Designing an antibody Fv against a Lactobacillaceae acetyltransferase

Target acetyltransferase: MTFTYEPGLITYVIDGEVMAKIVFPANEDGTVWDITHTVVHSSLRGQGIANALLEEVVQLAIEADVKLKPTCVFAEKIFARTPAYQALQVTE

Starting Fv, numbered sequentially along each chain: VH: QVQLQESGPGLVKPSETLSLTCAVSGYSISGKRLWGWIRQPPGKGLEWIGSILPGVFTNYNPSLKSRVTISVDTSKNQFSLKLSSVTAADTAVYYCAGWNRRLKQFDNWGQGTLVTVSS VL: QSVLTQPPSVSAAPGQKVTISCSGSSSNIGKRGVSWYQQLPGTAPKLLIYDNSKRPSGIPDRFSGSKSGTSATLGITGLQTGDEADYYCGTRQPGIRWVFGGGTKLEIK

Folding the sequences together gives this model.
Amino acid sequence: MTFTYEPGLITYVIDGEVMAKIVFPANEDGTVWDITHTVVHSSLRGQGIANALLEEVVQLAIEADVKLKPTCVFAEKIFARTPAYQALQVTE
Amino acid sequence: QVQLQESGPGLVKPSETLSLTCAVSGYSISGKRLWGWIRQPPGKGLEWIGSILPGVFTNYNPSLKSRVTISVDTSKNQFSLKLSSVTAADTAVYYCAGWNRRLKQFDNWGQGTLVTVSS
Amino acid sequence: QSVLTQPPSVSAAPGQKVTISCSGSSSNIGKRGVSWYQQLPGTAPKLLIYDNSKRPSGIPDRFSGSKSGTSATLGITGLQTGDEADYYCGTRQPGIRWVFGGGTKLEIK
């Protein structure tokens, strides 16, 4: 899959149309990324796009040495069953 | 195979800006891979300067943050280091390096280039 | 001073074993994976060990790593004259990101 990247945002674009996105704004000092939205176009449901977006955020967080807050419902569910992701979860 | 090569002036005067470029071959830097700069003063240990994931984030060593800029030129497949207001303490061998996601570590290093800060 | 503390030097004879220590803190080695690098004279550092004890492809198993608490250890067995080099530990440190030890010079008698 080919993703487009901006600070706090990854999009999946097909033929110039945004078909999925994951939003993860940083806190004030840049130590925590808050995963607030995971959105997939209905035509792409069931193809693992949301999981691929989340995995990429996890890899970026490792590279940036930041913690993650799984605020959106999708991210919360996946973190709850994924020990490797929980290692990056902010404790509070 | 990914290869990295540092280039730039080997001599910089005090108070000026040190400027280095890392040429990357065998991999497009527009691909999402973390790139870093590390330096080593003569006879001393390694010091991480900073890292960049093009278009996503840049992190700097806090001790250098006020003087350092790392940037990317995708048209030349290069990334660069600028360190302003140098002193003799900035004399070092400067390495560029690439991150390996599987190893979660910098595993691909350039050969290094010595930069001497002297009048 | 380095955030990670290593002995300045160690020495041993060919064929022997040596260990090199790396002391850190609960915020770095205590929570993060440790890497080790070999730097032969006049060359760039080469990754020997990552994630405490794992070897990249091409690194012989006579190089080993371990971690206990806030300390890490590089072990080298069957020492060869070509092992004479500087060895650095590295890890992550909150706020600083990437930190390296001060290095240990291995001398082969």

All structures and binding effects described here come from computed models, not from measurements.

Problem: What happens when VH Lys32Phe in CDR-H1 is combined with VL Arg92Ala in CDR-L3?

Solution: The variant scores far below the starting design, with no reliable pose. VH Lys32 lay against target Tyr5, while VL Arg92 formed a salt bridge with target Asp65 and a hydrogen bond to the Ile62 backbone. Alanine can make neither side-chain bond, but either change could be responsible.

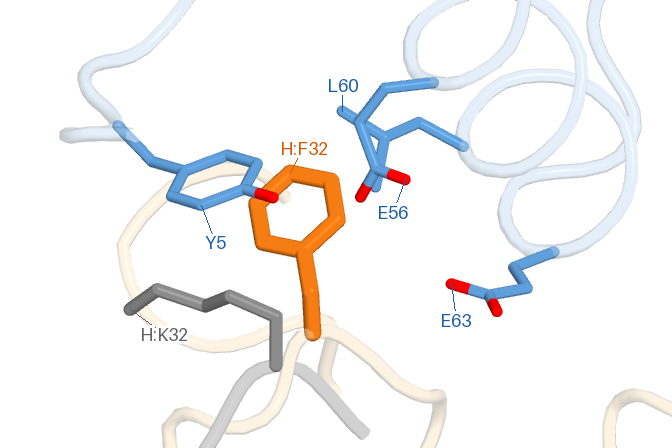
VH Lys32Phe overlaid on the earlier pose near target Tyr5, Glu56, Leu60 and Glu63, with the old side chain gray, the new one orange and target residues blue. Dashes in these pictures mark polar contacts in a single prediction; the text goes by what most predictions agree on, which may be fewer bonds.

Problem: How does VH Lys104Arg, in CDR-H3, affect the starting design?

Solution: It is predicted to weaken binding, and the placement becomes uncertain. The lysine packed against Ile62 in a target helix. Arginine keeps the charge, but its broad, flat tip may fit less well there.

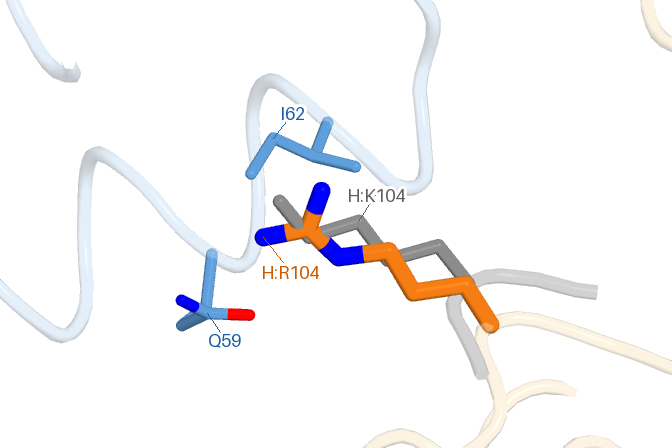
VH Lys104Arg beside target Gln59 and Ile62.

Problem: What does VH Leu34Pro do in CDR-H1?

Solution: This variant scores below the start, still the running best. Leucine rested against target Glu63, whereas the proline variant finds no dependable pose. Proline restricts the backbone and lacks an amide hydrogen, so it may distort this part of the antibody.

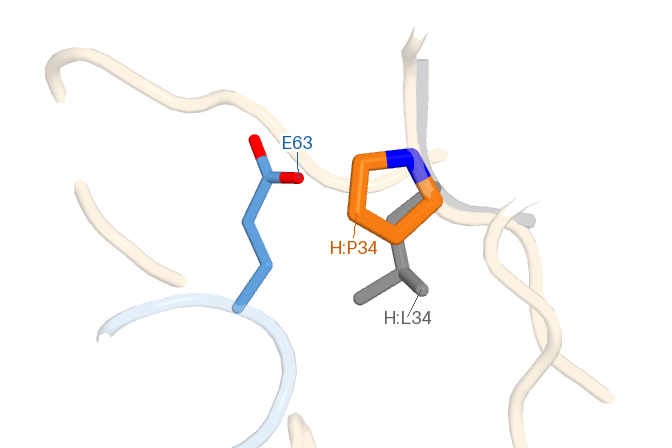
VH Leu34Pro overlaid on the earlier pose beside target Glu63.

Problem: How does the design respond to VH Val56Tyr in CDR-H2 together with VH Arg101Ala in CDR-H3?

Solution: The pair is predicted to impair binding severely, leaving the docking unresolved. VH Val56 packed on target Tyr5, and VH Arg101 formed salt bridges with Glu56 and Glu63 on the target helix. Added bulk and lost charge pairing are both plausible causes, which this variant cannot separate.

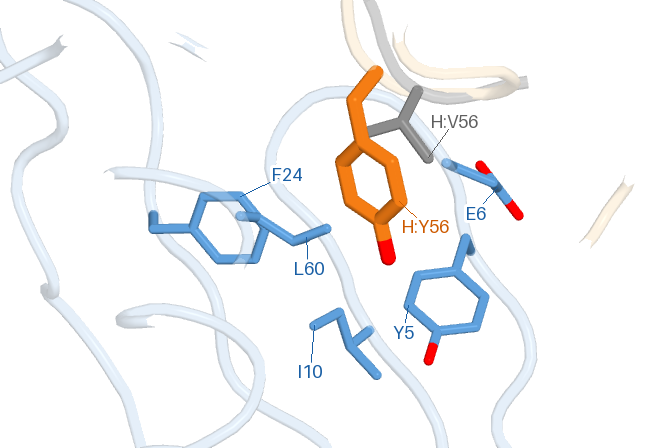
VH Val56Tyr overlaid on the earlier pose near target Tyr5, Glu6, Ile10, Phe24 and Leu60.

Problem: What is the effect of VL Arg92Lys alone?

Solution: The variant is predicted to bind much more weakly than the running best, and its pose is doubtful. Arginine engaged both target Asp65 and the Ile62 backbone. Lysine is also positive, but shorter and without the forked guanidinium group, so reach and hydrogen-bond geometry probably matter as well as charge.

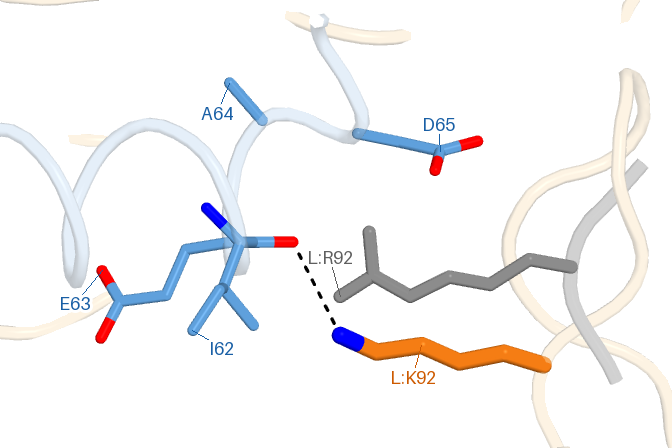
VL Arg92Lys beside target Ile62, Glu63, Ala64 and Asp65.

Problem: What follows from VH Phe57Ala in CDR-H2?

Solution: It scores far above the start and becomes the running best. Phenylalanine packed on target Trp33, Glu63 and Ala64, while alanine only grazes Trp33. The antibody shifts: VH Val56 leaves target Tyr5 for Trp33 and Leu60, and VH Lys32 also reaches Leu60. VH Leu34 loses its packing on target Glu63, as does VH Leu53 on Leu60. Despite its contacts, the ring may have obstructed a better seating.

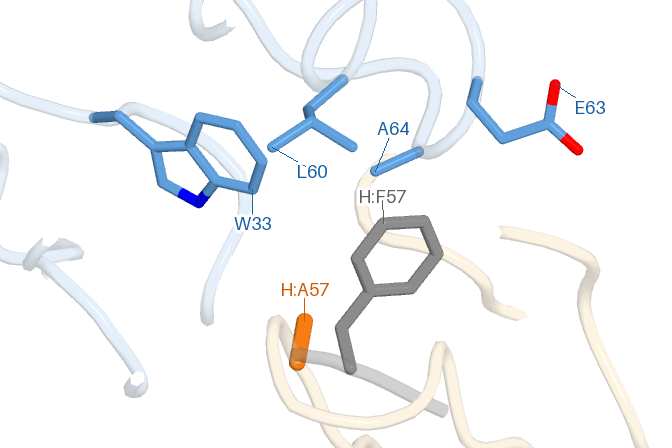
VH Phe57Ala near target Trp33, Leu60, Glu63 and Ala64.

Problem: With VH Ala57 carried forward, what does VL Arg97Ser in CDR-L3 do?

Solution: Predicted binding weakens sharply. The arginine only brushed target Thr31, and serine makes no consistent contact, which hardly explains so large a drop. However, VL Pro94 loses its packing on target Thr31, and hydrogen bonds disappear from VL Gly95 to target Ala64 and from VH Asn59 to target Asp29. The arginine may help hold its neighbors in position.

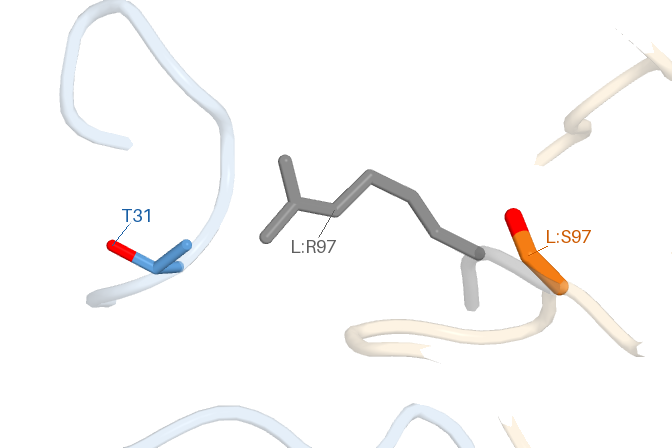
VL Arg97Ser beside target Thr31.

Problem: How does VH Val56Phe compare with the running best?

Solution: It scores far below, with no trustworthy placement. Valine sat against Trp33 on a target strand and Leu60 on the helix. Phenylalanine is hydrophobic too, but its ring probably needs more room than this spot offers.

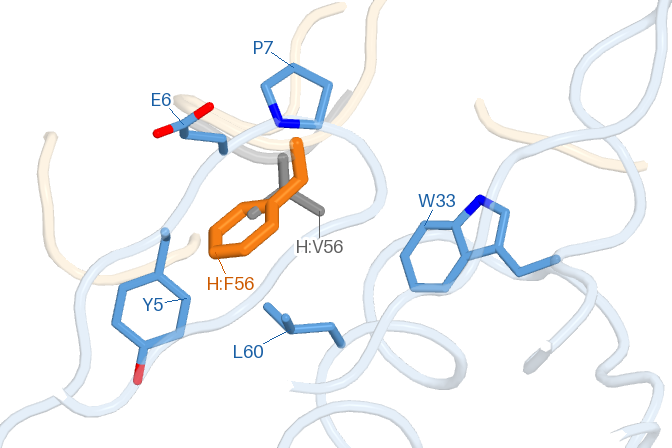
VH Val56Phe among target Tyr5, Glu6, Pro7, Trp33 and Leu60.

Problem: And VH Val56Trp?

Solution: This change is also predicted to impair binding greatly, and no settled pose replaces valine's fit against target Trp33 and Leu60. All three aromatic residues tried here appear in poorly scoring variants, suggesting a size limit, although tyrosine was never tried alone.

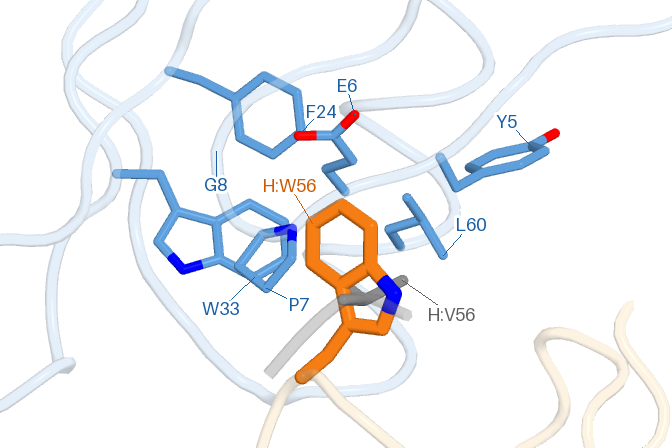
VH Val56Trp among target Tyr5, Glu6, Pro7, Gly8, Phe24, Trp33 and Leu60.

Problem: What does VL Gly95Leu bring to CDR-L3?

Solution: The variant is predicted to bind far more weakly and cannot be placed with confidence. Glycine made backbone-to-backbone hydrogen bonds with target Ala64 and Asp65, where the helix gives way to a loop. Leucine's branched, nonpolar side chain may sit badly among the polar backbone groups there.

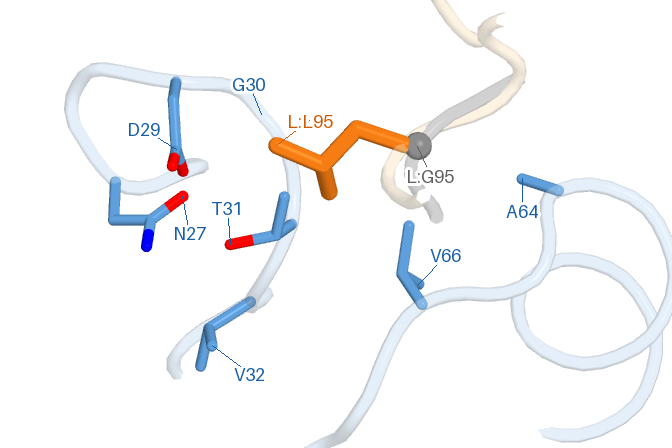
VL Gly95Leu overlaid on the earlier pose near target Asp29, Gly30, Thr31, Ala64 and Val66.

Problem: How does VH Leu53Asn, in CDR-H2, fare?

Solution: It scores far below the running best. Leucine packed against target Glu63, and asparagine hydrogen bonds to it instead, but the pose moves. VH Lys32 leaves target Leu60, VH Val56 trades target Trp33 for Tyr5, and VH Leu34 and Trp99 settle on target Glu63. This resembles the starting arrangement, so leucine's nonpolar bulk may help maintain the newer seating.

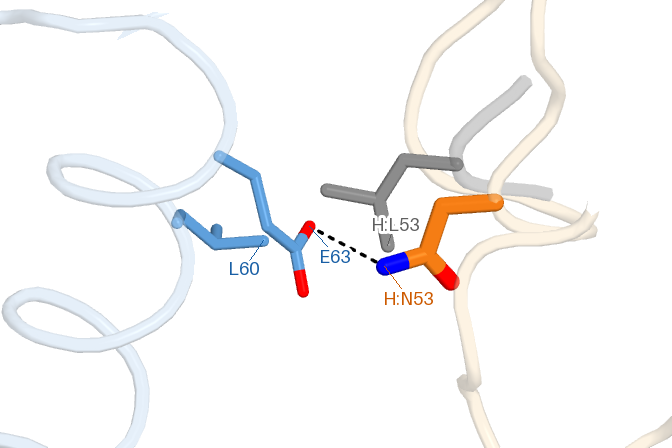
VH Leu53Asn near target Leu60 and Glu63, with the old binder overlaid on the new pose.

Problem: What happens with VL Gly95Asn?

Solution: It is predicted to strengthen binding and becomes the running best. Asparagine keeps glycine's backbone bonds to target Ala64 and Asp65, packs on Gly30 and hydrogen bonds to the Asp29 backbone, a partner that VH Asn59 loses. VL Arg92 also regains its salt bridge with target Asp65. A small polar side chain seems to suit this loop's exposed backbone in a way leucine cannot.

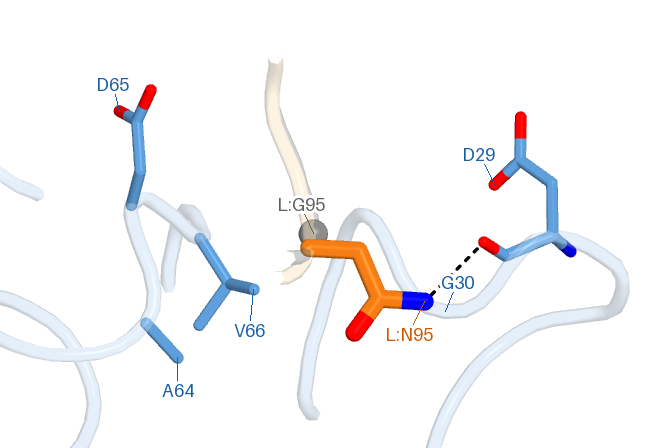
VL Gly95Asn among target Asp29, Gly30, Ala64, Asp65 and Val66.

Problem: With VL Asn95 now included, what is the effect of VH Gly55Val in CDR-H2?

Solution: The variant scores far below the running best. Glycine lay lightly against target Tyr5, Glu6 and Pro7. Valine packs on Tyr5, and VH Lys32 gains a salt bridge with target Glu56, so the contacts do not explain the decline. The turn may need a backbone shape that glycine adopts easily and valine resists.

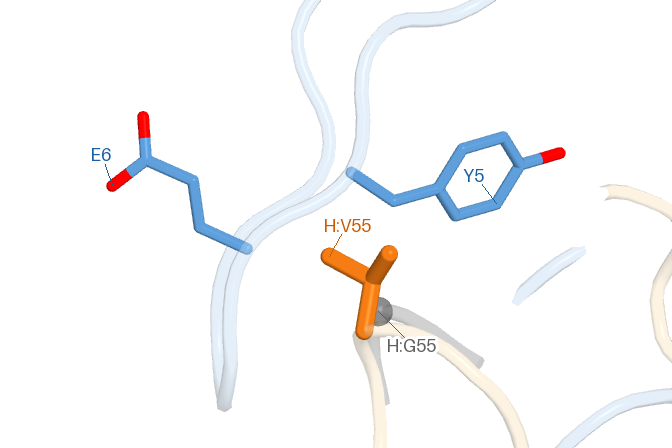
VH Gly55Val beside target Tyr5 and Glu6.

Problem: What comes of pairing VH Leu34Val with VL Ile96Met in CDR-L3?

Solution: The pair is predicted to improve binding, and both changes enter the running best. Where leucine only skimmed target Glu63, VH Val34 packs against it and hydrogen bonds to it through its own backbone, which proline could not do. VL Met96 keeps isoleucine's packing and backbone bond with target Ala64. Packing also appears between VH Leu53 and target Leu60, VH Val56 and target Tyr5, and VL Asn95 and target Thr31. The shorter valine may allow a closer approach, but neither change can be credited alone.

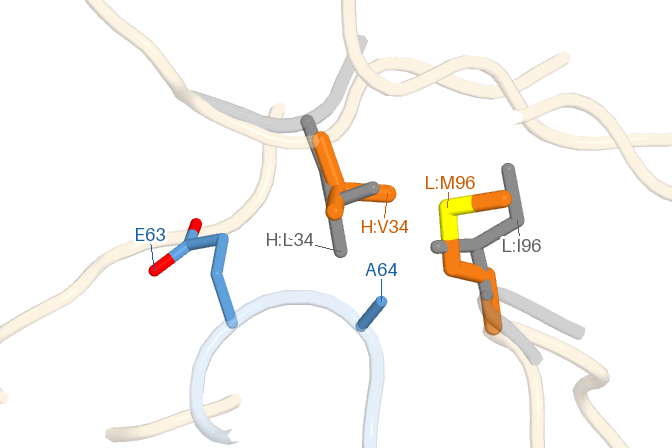
VL Ile96Met and VH Leu34Val beside target Glu63 and Ala64.

Problem: How does VL Pro94Val, in CDR-L3, compare with this running best?

Solution: It is predicted to bind more weakly. Valine packs on target Thr31 as proline did, but the neighboring VL Asn95 loses its own contact with Thr31. Proline's rigidity may hold the loop in a shape that lets both residues reach.

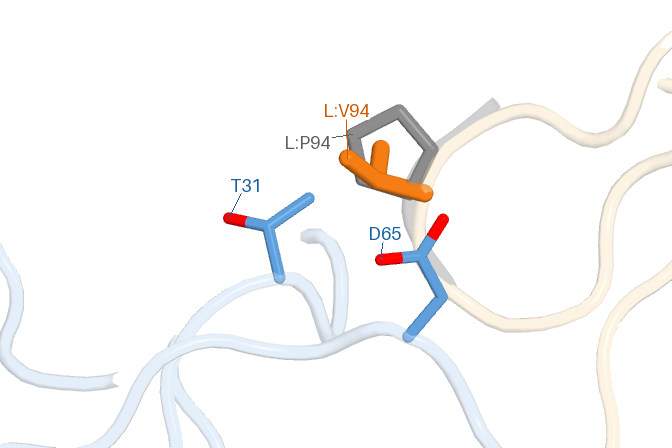
VL Pro94Val near target Thr31 and Asp65.

Problem: What does VH Leu53Tyr do?

Solution: The variant scores below the running best. Tyrosine keeps leucine's packing on target Leu60 and Glu63 and adds Ala64, while VH Lys32 gains a hydrogen bond to target Tyr5 and a salt bridge with Glu56. However, VH Val34 loses both its links to target Glu63, and VH Val56 leaves target Tyr5. The larger ring may push these neighbors away. Together with the asparagine result, this points to a medium-sized nonpolar residue here.

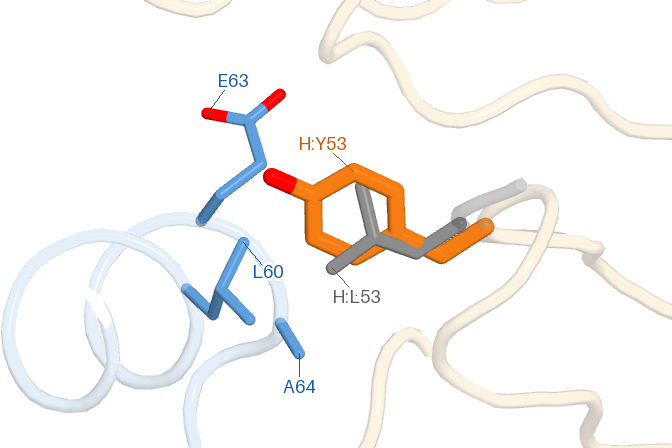
VH Leu53Tyr beside target Leu60, Glu63 and Ala64.

The overall best design carries VH Leu34Val, VH Phe57Ala, VL Gly95Asn and VL Ile96Met. It scores far above the start, and its interface is predicted with confidence.

Final design: VH: QVQLQESGPGLVKPSETLSLTCAVSGYSISGKRVWGWIRQPPGKGLEWIGSILPGVATNYNPSLKSRVTISVDTSKNQFSLKLSSVTAADTAVYYCAGWNRRLKQFDNWGQGTLVTVSS VL: QSVLTQPPSVSAAPGQKVTISCSGSSSNIGKRGVSWYQQLPGTAPKLLIYDNSKRPSGIPDRFSGSKSGTSATLGITGLQTGDEADYYCGTRQPNMRWVFGGGTKLEIK

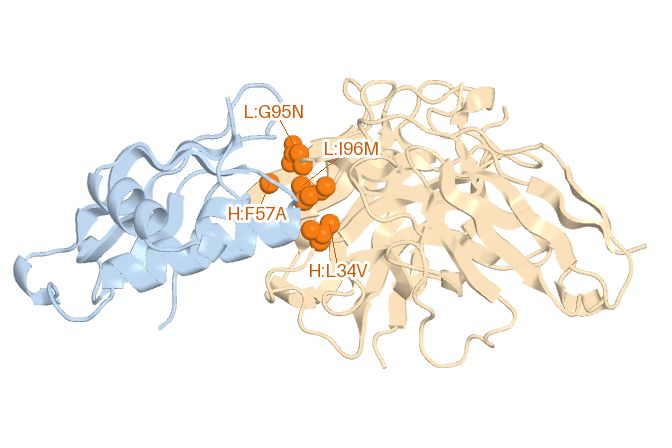
The final complex, with the target pale blue, the binder pale orange and the side chains that differ from the start as orange spheres.

Against the target's Tyr5, Trp33 and Leu60, the predictions favor modest aliphatic side chains: valine at VH 56 and leucine at VH 53, with alanine at VH 57 apparently leaving them room and VH Lys32 packing alongside. The target's acidic residues meet arginines, with VH Arg101 pairing with Glu63 and VL Arg32 with Asp65. VH Val34 also holds target Glu63, while VL Arg92 bonds to that residue's backbone and packs on Ala64 and Asp65.

At the target's Asp29 to Thr31 loop and at Ala64 and Asp65, the predictions favor a CDR-L3 that bonds to backbone, with rigid proline at VL 94, small polar asparagine at VL 95 and nonpolar methionine at VL 96, though methionine was tested only alongside VH Val34. They also favor keeping VH Gly55, VH Lys104 and VL Arg97, despite their limited contacts. They disfavor aromatic rings at VH 53, 56 and 57, asparagine at VH 53, proline at VH 34, leucine at VL 95 and lysine at VL 92.